Tuning a minibinder against phosphoenolpyruvate guanylyltransferase

The target is phosphoenolpyruvate guanylyltransferase from Streptomycetaceae.

Target sequence: MWSVVLPVKPFSSAKSRLAAGLGPWRRELAHAFFLDTLRAVRATTGVRTVVVVTSDPLAATQARTMGAAVCPDTPGLGLNAAVRAGAARAAALNPRGPVAVLTADLPGLRPQELAEVLAQALRHRRTFVPDHTGTGTTVLTSLVPAALSPSFGAGSARSHAASGAFSIGPAADSGLRLDVDTPEDLVLATRRGVGSFTTAVLRLREALDPTAGPAHDVAASASS

Starting binder sequence: MSPRERRERNERIARRSLRIALDTAQGNEFTFLFAMFVLLRQIVLRKNRELTQIAIDMAIEDQGISREELARRGEKPFPGFERAMNGE

Predicted starting complex, target first:
Amino acid sequence: MWSVVLPVKPFSSAKSRLAAGLGPWRRELAHAFFLDTLRAVRATTGVRTVVVVTSDPLAATQARTMGAAVCPDTPGLGLNAAVRAGAARAAALNPRGPVAVLTADLPGLRPQELAEVLAQALRHRRTFVPDHTGTGTTVLTSLVPAALSPSFGAGSARSHAASGAFSIGPAADSGLRLDVDTPEDLVLATRRGVGSFTTAVLRLREALDPTAGPAHDVAASASS
Amino acid sequence: MSPRERRERNERIARRSLRIALDTAQGNEFTFLFAMFVLLRQIVLRKNRELTQIAIDMAIEDQGISREELARRGEKPFPGFERAMNGE
């Protein structure tokens, strides 16, 4: 049974590219993306343990409420340090389990999509899933937690491949590949279907800002 | 806009927003609480005290607790409410 690690940055500083199109709603969306991702992971067959790595007290409380363990994040050490800390925590909680790291910005993730990738990942020592652009990484797995060797960041799909991780490629429109960083990503995710936390934020934005741009059409389509 | 027209608009926004929270949650209390937290935070950022109070009153009524019962209990405002209304 898998351990899943979700590194989460403070929502107040997250998703700066969304701010240009969404203003103050950027923070609410980053928060909702995390909650939708965590809910989908918790509902995934084959996932025993979930570790949320965060320095945000609200994220930590919500993670515990949703049945995840919390691992402290040291601000300023970066994403890969958070991932390594989370993997070590996961190994302590689930010593026999392989580890998967997911980015916490997959609001359209469906549990079946993750379950299928995790089943495939058992055939390889390490695997990764490229994001929808093909340049980033949304999932990194290791059968041995200490061997995870994370290289998240710009161009990380290439870095993970060069390190020997096997590429698992669900369809590009899979919720497991569709991390949301830009307003265009949000439109794509919403058209495919997002979870109830993200749906709530989009509908509240429409109610409070009825003349706001592209999210008006997105909110109408996000009801799945 | 007149004060009356502003009140009426704020009431419509609050009712629609509460409806959205209830409909989206579909009985999941955690989703509902998140939606209400988002609503409250966004209202505070707009510094719209009237809309904030209307939304609070509607949420209290949805929980089945009357304003009279709250007054009888002698309870103070939530610790974070004044900080949020002052932009802290």

All structures and binding outcomes here are computed predictions, and none has been measured.

1. Q: In the binder's second helix, Phe30 packs against the target's Leu35, Gln62, Met66 and Phe197, and Phe34 against its His31, Ala32, Leu35, Phe197 and Val201. Does changing both Phe30 and Phe34 to Ile enhance binding? A: No, it reduces predicted binding, and the starting design stays. The mutant has no reliable docked position. Smaller, branched isoleucines probably fill this hydrophobic patch poorly, though either could be responsible.

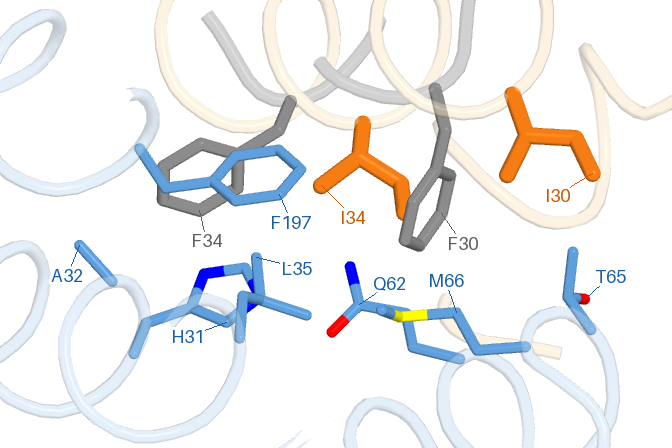
Phe30 to Ile and Phe34 to Ile near the target's His31, Leu35, Met66 and Phe197, with old side chains gray, new ones orange and target residues blue. In every panel, a dashed line is a polar contact in that particular model; the text follows the consensus of the predictions, so the two can differ.

2. Q: Ile20, in the binder's first helix, rests on the target's Arg203 and Leu204. What happens if I change Ile20 to Trp? A: Predicted binding drops sharply, with no convincing placement on the target. The large indole ring may not fit between the two helices.

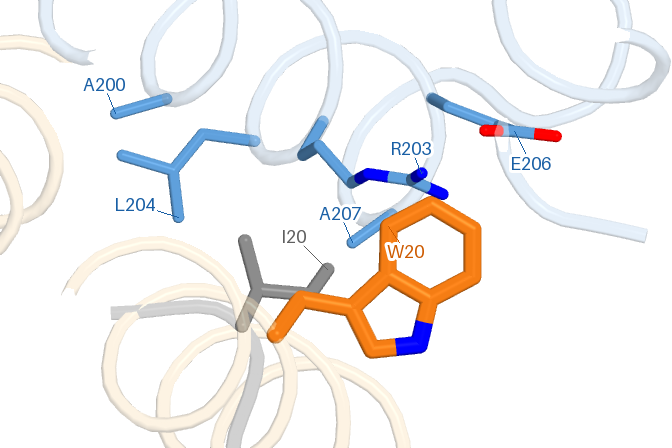
Ile20 to Trp beside the target's Ala200, Arg203 and Leu204.

3. Q: The binder's Asp23, in helix one, grazes the target's Arg203. Its Arg41, in helix two, forms a salt bridge with the target's Glu28 while lying against the like-charged Arg27. Compared with the best design so far, do Asp23 to His and Arg41 to Val improve binding? A: No, predicted binding declines steeply, and the docking is uncertain. Each substitution removes a charge that complements the target, so either might be costly.

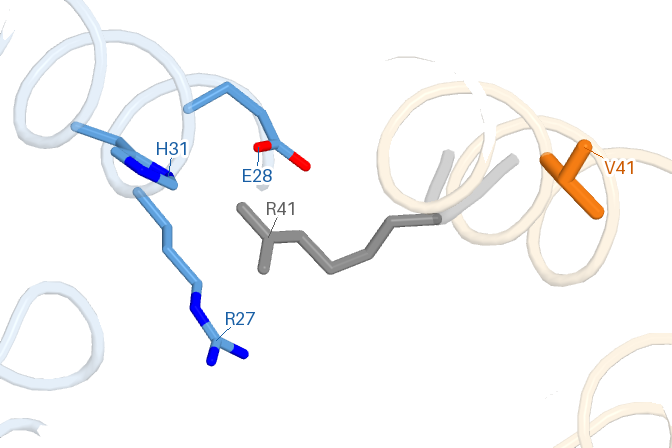
Arg41 to Val, overlaid on the earlier design's pose, with the target's Arg27, Glu28 and His31.

4. Q: The binder's Ser17, in helix one, just reaches the target's Leu204, Ala207 and Leu208. Its Val38, in helix two, packs against the target's Glu28, Val201 and Leu204. Are Ser17 to Asp and Val38 to Gln an upgrade? A: No, they are a large predicted downgrade, again without a dependable pose. Both put strongly polar groups by a greasy surface, where shedding water probably earns little in return.

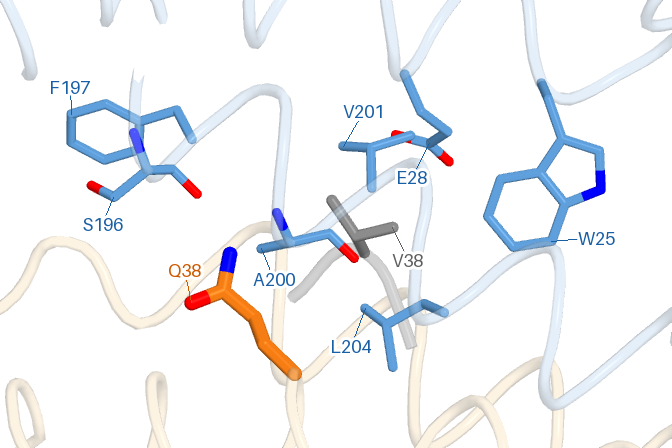
Val38 to Gln, overlaid on the earlier design's pose, with the target's Glu28, Val201 and Leu204.

5. Q: The binder's Phe30 sits on the target's Leu35, Gln62, Met66 and Phe197, while its loop residue Ile65 makes no lasting contact. Does the mutant with Phe30 to Met and Ile65 to Val enhance binding? A: Yes, it enhances predicted binding and becomes the best design so far. Met30 trades the target's Leu35 for Thr65 and keeps the other partners, although the binder's Phe37 leaves the target's His31. Val65 stays off the interface. Flexible methionine may fit this patch better, but neither substitution is tested alone.

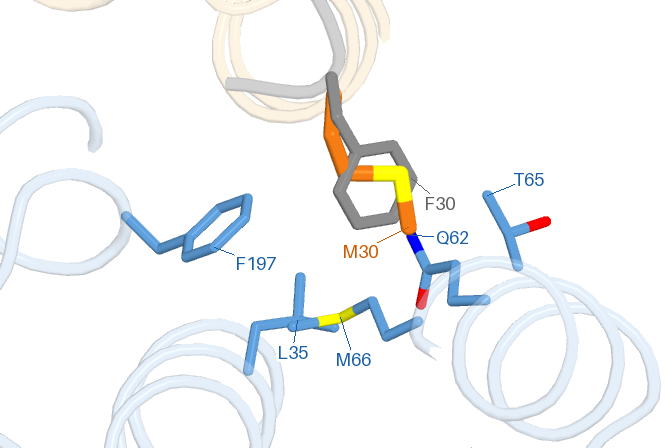
Phe30 to Met among the target's Leu35, Gln62, Thr65, Met66 and Phe197.

6. Q: In helix two, the binder's Ala35 brushes the target's Ala200 and Leu204, and its Arg41 pairs with Glu28 beside Arg27. What happens if I introduce Ala35 to Leu and Arg41 to Lys? A: Predicted binding falls a long way. Lys41 keeps the salt bridge and Leu35 presses on the target's Ala200, but the binder's Met30 loses Met66 and Phe197. The bulkier leucine may prop the helix away, though the lysine could also matter.

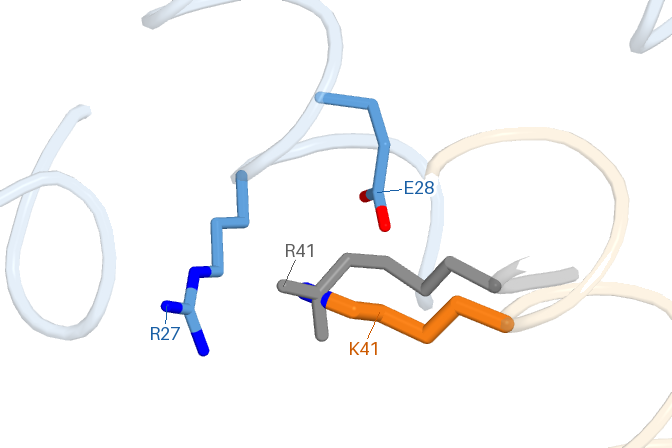
Arg41 to Lys with the target's Arg27 and Glu28.

7. Q: The binder's Ala35 only skims the target's Ala200 and Leu204. Against the best design so far, does Ala35 to Ser improve binding? A: No, predicted binding declines. Ser35 makes the same faint contacts, while the binder's Leu39 slips off the target's Leu204. Taken with the leucine mutant, this suggests a snug spot suited to something both small and nonpolar.

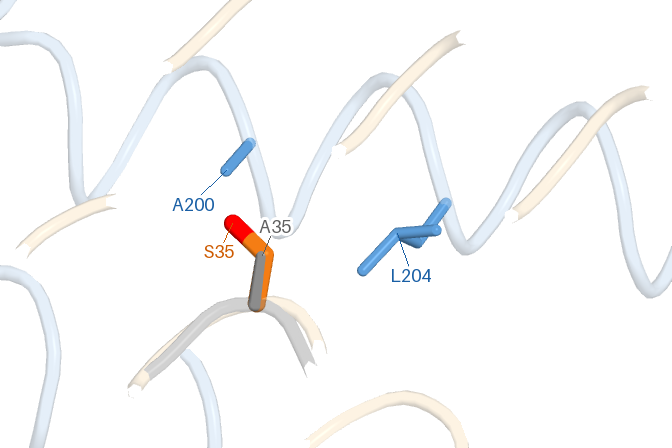
Ala35 to Ser facing the target's Ala200 and Leu204.

8. Q: The binder's Thr31, in helix two, hydrogen-bonds to the target's Arg39 and Ser196. Its Lys76, in helix four, has no stable partner. Are Thr31 to Asp and Lys76 to Arg an upgrade? A: No, they are a sideways move in the prediction, and neither is kept. Asp31 forms a salt bridge with the target's Arg39, retains the Ser196 bond and packs on Phae197's neighbouring surface, while Arg76 stays unengaged. The cost of stripping water from the new charge may offset its pairing.

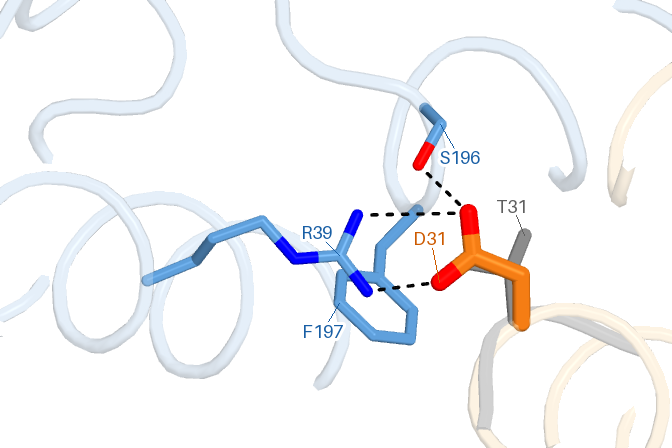
Thr31 to Asp with the target's Arg39, Ser196 and Phe197.

9. Q: The binder's Thr31 still bonds to the target's Arg39 and Ser196, and its Ile43, further along helix two, has no consistent contact. Do Thr31 to Asp and Ile43 to Ala enhance binding? A: Yes, they greatly enhance predicted binding, and both carry forward. Asp31 makes the same contacts as in the previous mutant, and Ala43 remains off the target. The binder's Asp23 now forms a salt bridge with the target's Arg203, and its Gln42 and Arg46 reach Leu208, while a few other packing contacts go. Since Asp31 brought no gain before, Ala43 may help the helices settle, alone or together with it.

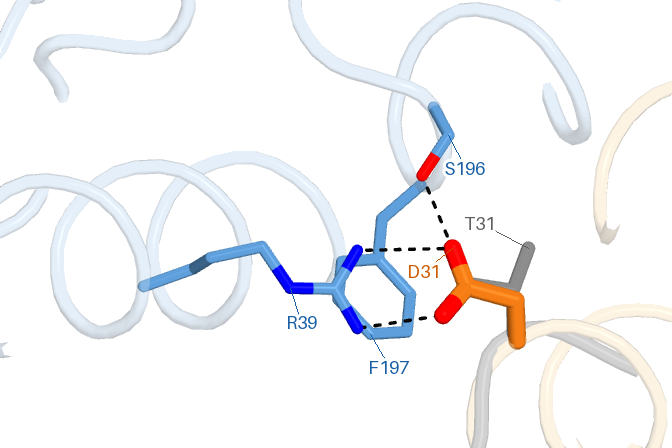
Thr31 to Asp beside the target's Arg39, Ser196 and Phe197.

10. Q: The binder's Pro77, in helix four, makes no lasting contact with the target. What happens if I change Pro77 to Ile? A: Predicted binding rises substantially, making this the best design so far. The backbone of Ile77 hydrogen-bonds to the target's Gln62. The binder's Phe78 now packs on the target's His31 and Leu58, and its Phe37 regains His31. Proline restricts the backbone, so replacing it probably lets this segment lie against the target.

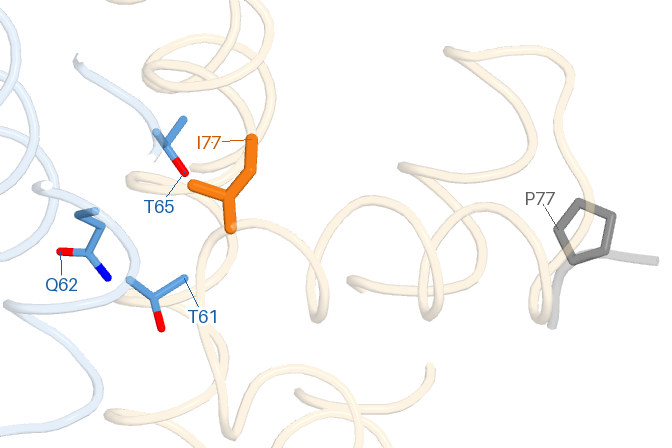
Pro77 to Ile, with the old binder overlaid on the new pose, near the target's Thr61, Gln62 and Thr65.

11. Q: The binder's Arg16, in helix one, leans on the target's Ala207, and its Phe37, in helix two, on His31 and Leu58. Compared with the best design so far, do Arg16 to Tyr and Phe37 to Ser improve binding? A: No, predicted binding is on a par, so neither is kept. Tyr16 adds the target's Val218 and Ala219, while Ser37 loses touch. A gain and a loss may cancel, or both positions may be tolerant.

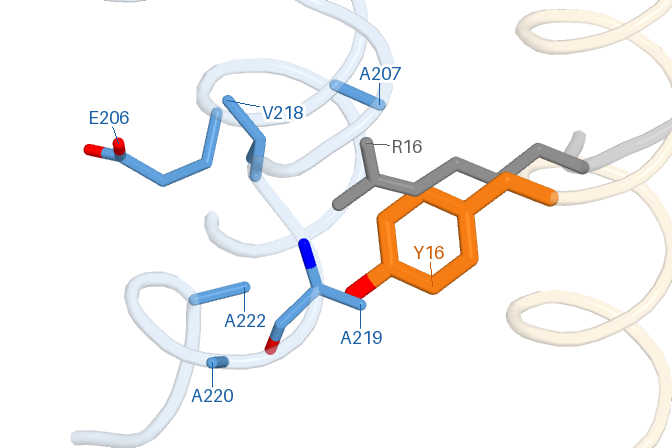
Arg16 to Tyr near the target's Ala207, Val218 and Ala219.

12. Q: The binder's loop residue Phe78 packs against the target's His31, Leu58 and Gln62. Is Phe78 to Leu an upgrade? A: No, it is a predicted sideways move, and Phe78 stays. Leu78 holds the target's Leu58 and Gln62 but misses His31, and Ile77 loses its backbone bond. A smaller hydrophobic residue seems sufficient, and that bond alone probably does not explain the benefit of Ile77.

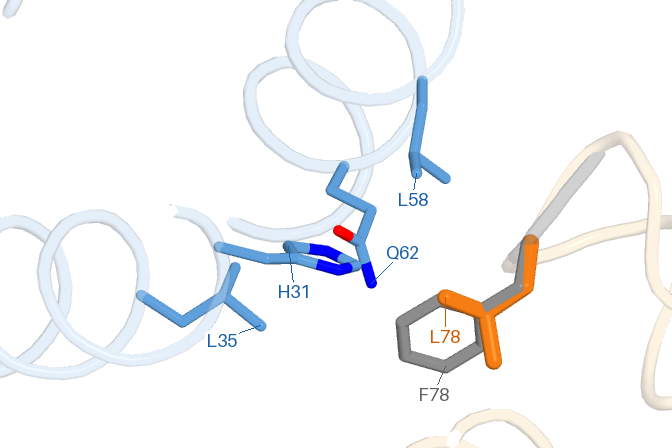
Phe78 to Leu with the target's His31, Leu58 and Gln62.

13. Q: The binder's Arg41 now bonds to the target's His31 as well as Glu28, and its Phe78 covers His31, Leu58 and Gln62. Do Arg41 to Val and Phe78 to Arg enhance binding? A: No, they strongly reduce predicted binding. Val41 merely rests against the target's Glu28, Arg78 finds no steady partner, and the binder's Gln42 and Ile77 lose hydrogen bonds. Giving up either the salt bridge or the hydrophobic cover could account for the drop.

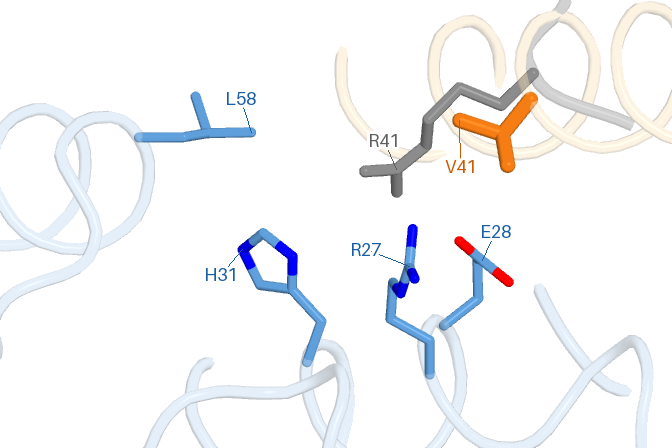
Arg41 to Val near the target's Arg27, Glu28, His31 and Leu58.

14. Q: The binder's Ile20 lies on the target's Arg203 and Leu204. What happens if I introduce Ile20 to Val? A: Predicted binding stays put, and Ile20 is retained. Val20 keeps both partners and adds the target's Ala200, while the binder's Arg16 leaves Ala207. The site appears to accept compact aliphatic side chains, though not tryptophan's bulk.

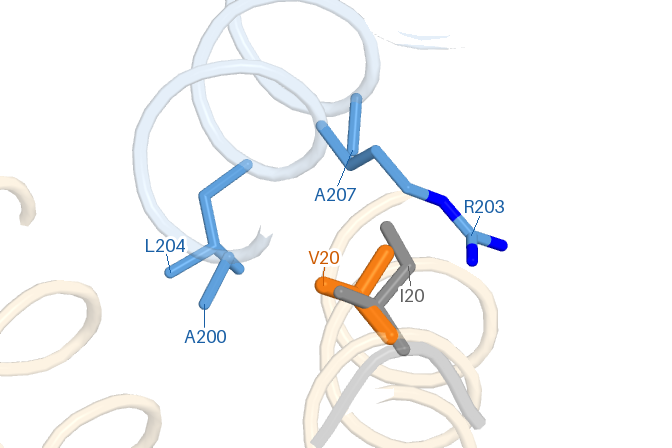
Ile20 to Val against the target's Ala200, Arg203 and Leu204.

15. Q: The binder's Phe34 nestles among the target's His31, Ala32, Leu35, Phe197 and Val201, and its loop residue Pro79 touches Thr61. Against the best design so far, do Phe34 to Met and Pro79 to Lys improve binding? A: No, predicted binding declines markedly. Met34 keeps only the target's Phe197, Lys79 disengages, and the binder's Met30 loses Met66 and Phe197. As with isoleucine earlier, the pocket probably misses the broad ring, though Lys79 may share the blame.

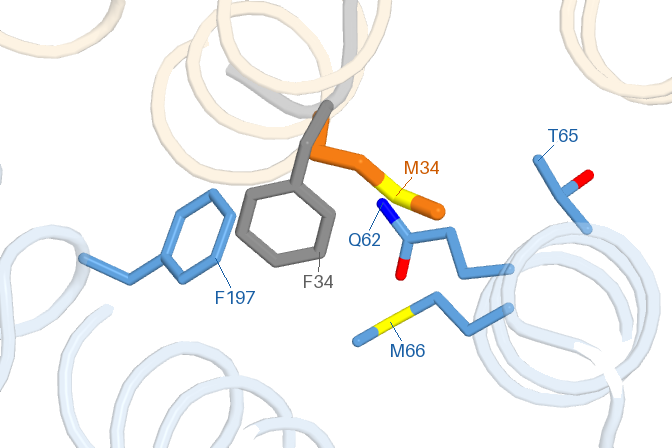
Phe34 to Met, with the old binder overlaid on the new pose, near the target's Gln62, Met66 and Phe197.

16. Q: The binder's Lys76 now lightly brushes the target's Thr61. Is Lys76 to Arg an upgrade? A: No, the prediction makes it a sideways move, and Lys76 stays. Arg76 has the same glancing contact, so swapping positive charges at this edge seems to matter little.

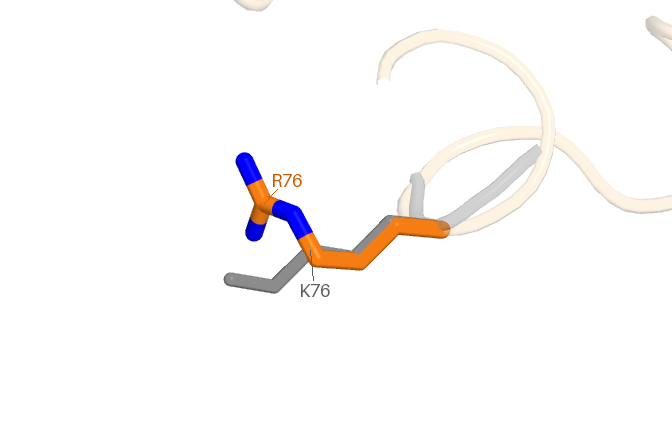
Lys76 to Arg, with no target residue close enough to be drawn.

17. Q: The binder's Gln42, in helix two, packs on the target's Trp25 and Leu208 and hydrogen-bonds to Glu28. Its Phe78 contacts His31, Leu58 and Gln62. Do Gln42 to Ala and Phe78 to Leu enhance binding? A: No, predicted binding is essentially unaltered, and neither is adopted. Ala42 hardly reaches the target's Trp25 and Leu208, Leu78 again misses His31, and the binder's Arg46 loses its salt bridge to Asp209. Since Leu78 alone is neutral, Gln42 looks dispensable too.

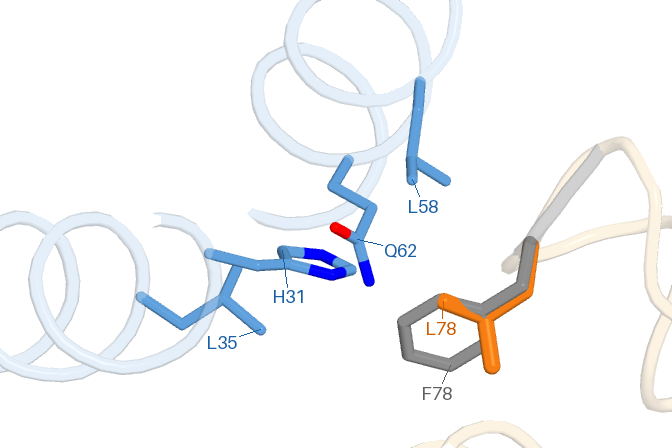
Phe78 to Leu beside the target's His31, Leu35, Leu58 and Gln62.

18. Q: The binder's loop residue Asn28 grazes the target's Arg39, and its Leu39, in helix two, packs on Leu208. What happens if I introduce Asn28 to Glu and Leu39 to Phe? A: Predicted binding holds steady, so both are left out. The binder's Glu28 forms no lasting pair with the target's Arg39. Phe39 spans the target's Leu204 and Leu208, but the binder's Phe78 loses Leu58, so the packing changes may balance.

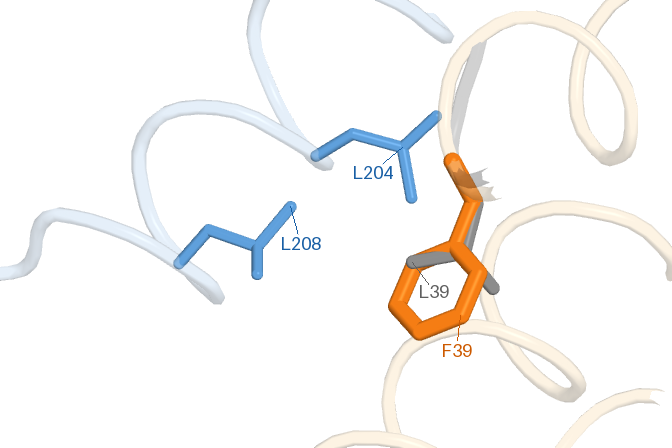
Leu39 to Phe against the target's Leu204 and Leu208.

The best design overall is mutant 10, predicted to bind far better than the start. It carries Phe30 to Met, Thr31 to Asp, Ile43 to Ala, Ile65 to Val and Pro77 to Ile.

Final sequence: MSPRERRERNERIARRSLRIALDTAQGNEMDFLFAMFVLLRQAVLRKNRELTQIAIDMAIEDQGVSREELARRGEKIFPGFERAMNGE

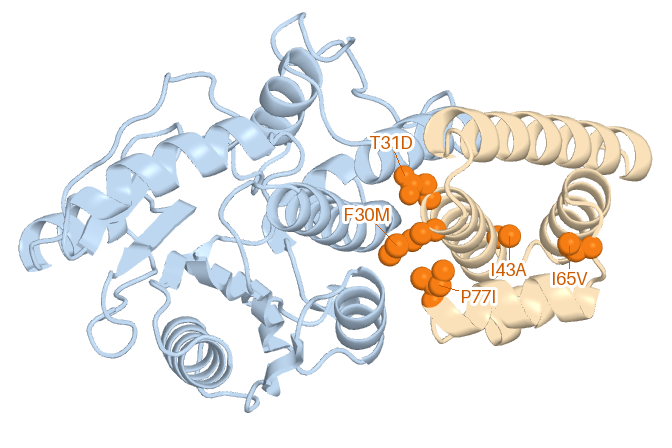
The final complex, with the target pale blue, the binder pale orange and side chains that differ from the start as orange spheres.

The predictions favor a hydrophobic core on the binder's second helix: Phe34 in the pocket around the target's Leu35, Phe197 and Val201, with Met30 beside it on Met66. Along the target's Ala200 to Leu208 stretch, they favor compact nonpolar binder residues: Ile or Val at 20, Ala at 35 and Val at 38.

Around that core, the favored design matches charges, pairing the binder's Arg41 with the target's Glu28, Asp23 with Arg203 and Asp31 with Arg39. Every mutant replacing Arg41 or Phe34 fares worse, though always alongside a second substitution. The predictions also favor Ile over Pro at binder position 77, followed by Phe or Leu at 78 to cover the target's Leu58. Ala43 is worth keeping with Asp31, even without a target contact.

They disfavor bulk at binder position 20, a polar side chain at 35 and, less certainly, bulk at 35, strongly polar groups at 17 and 38, and a charge at 78. Extra contacts alone do not promise better predicted binding.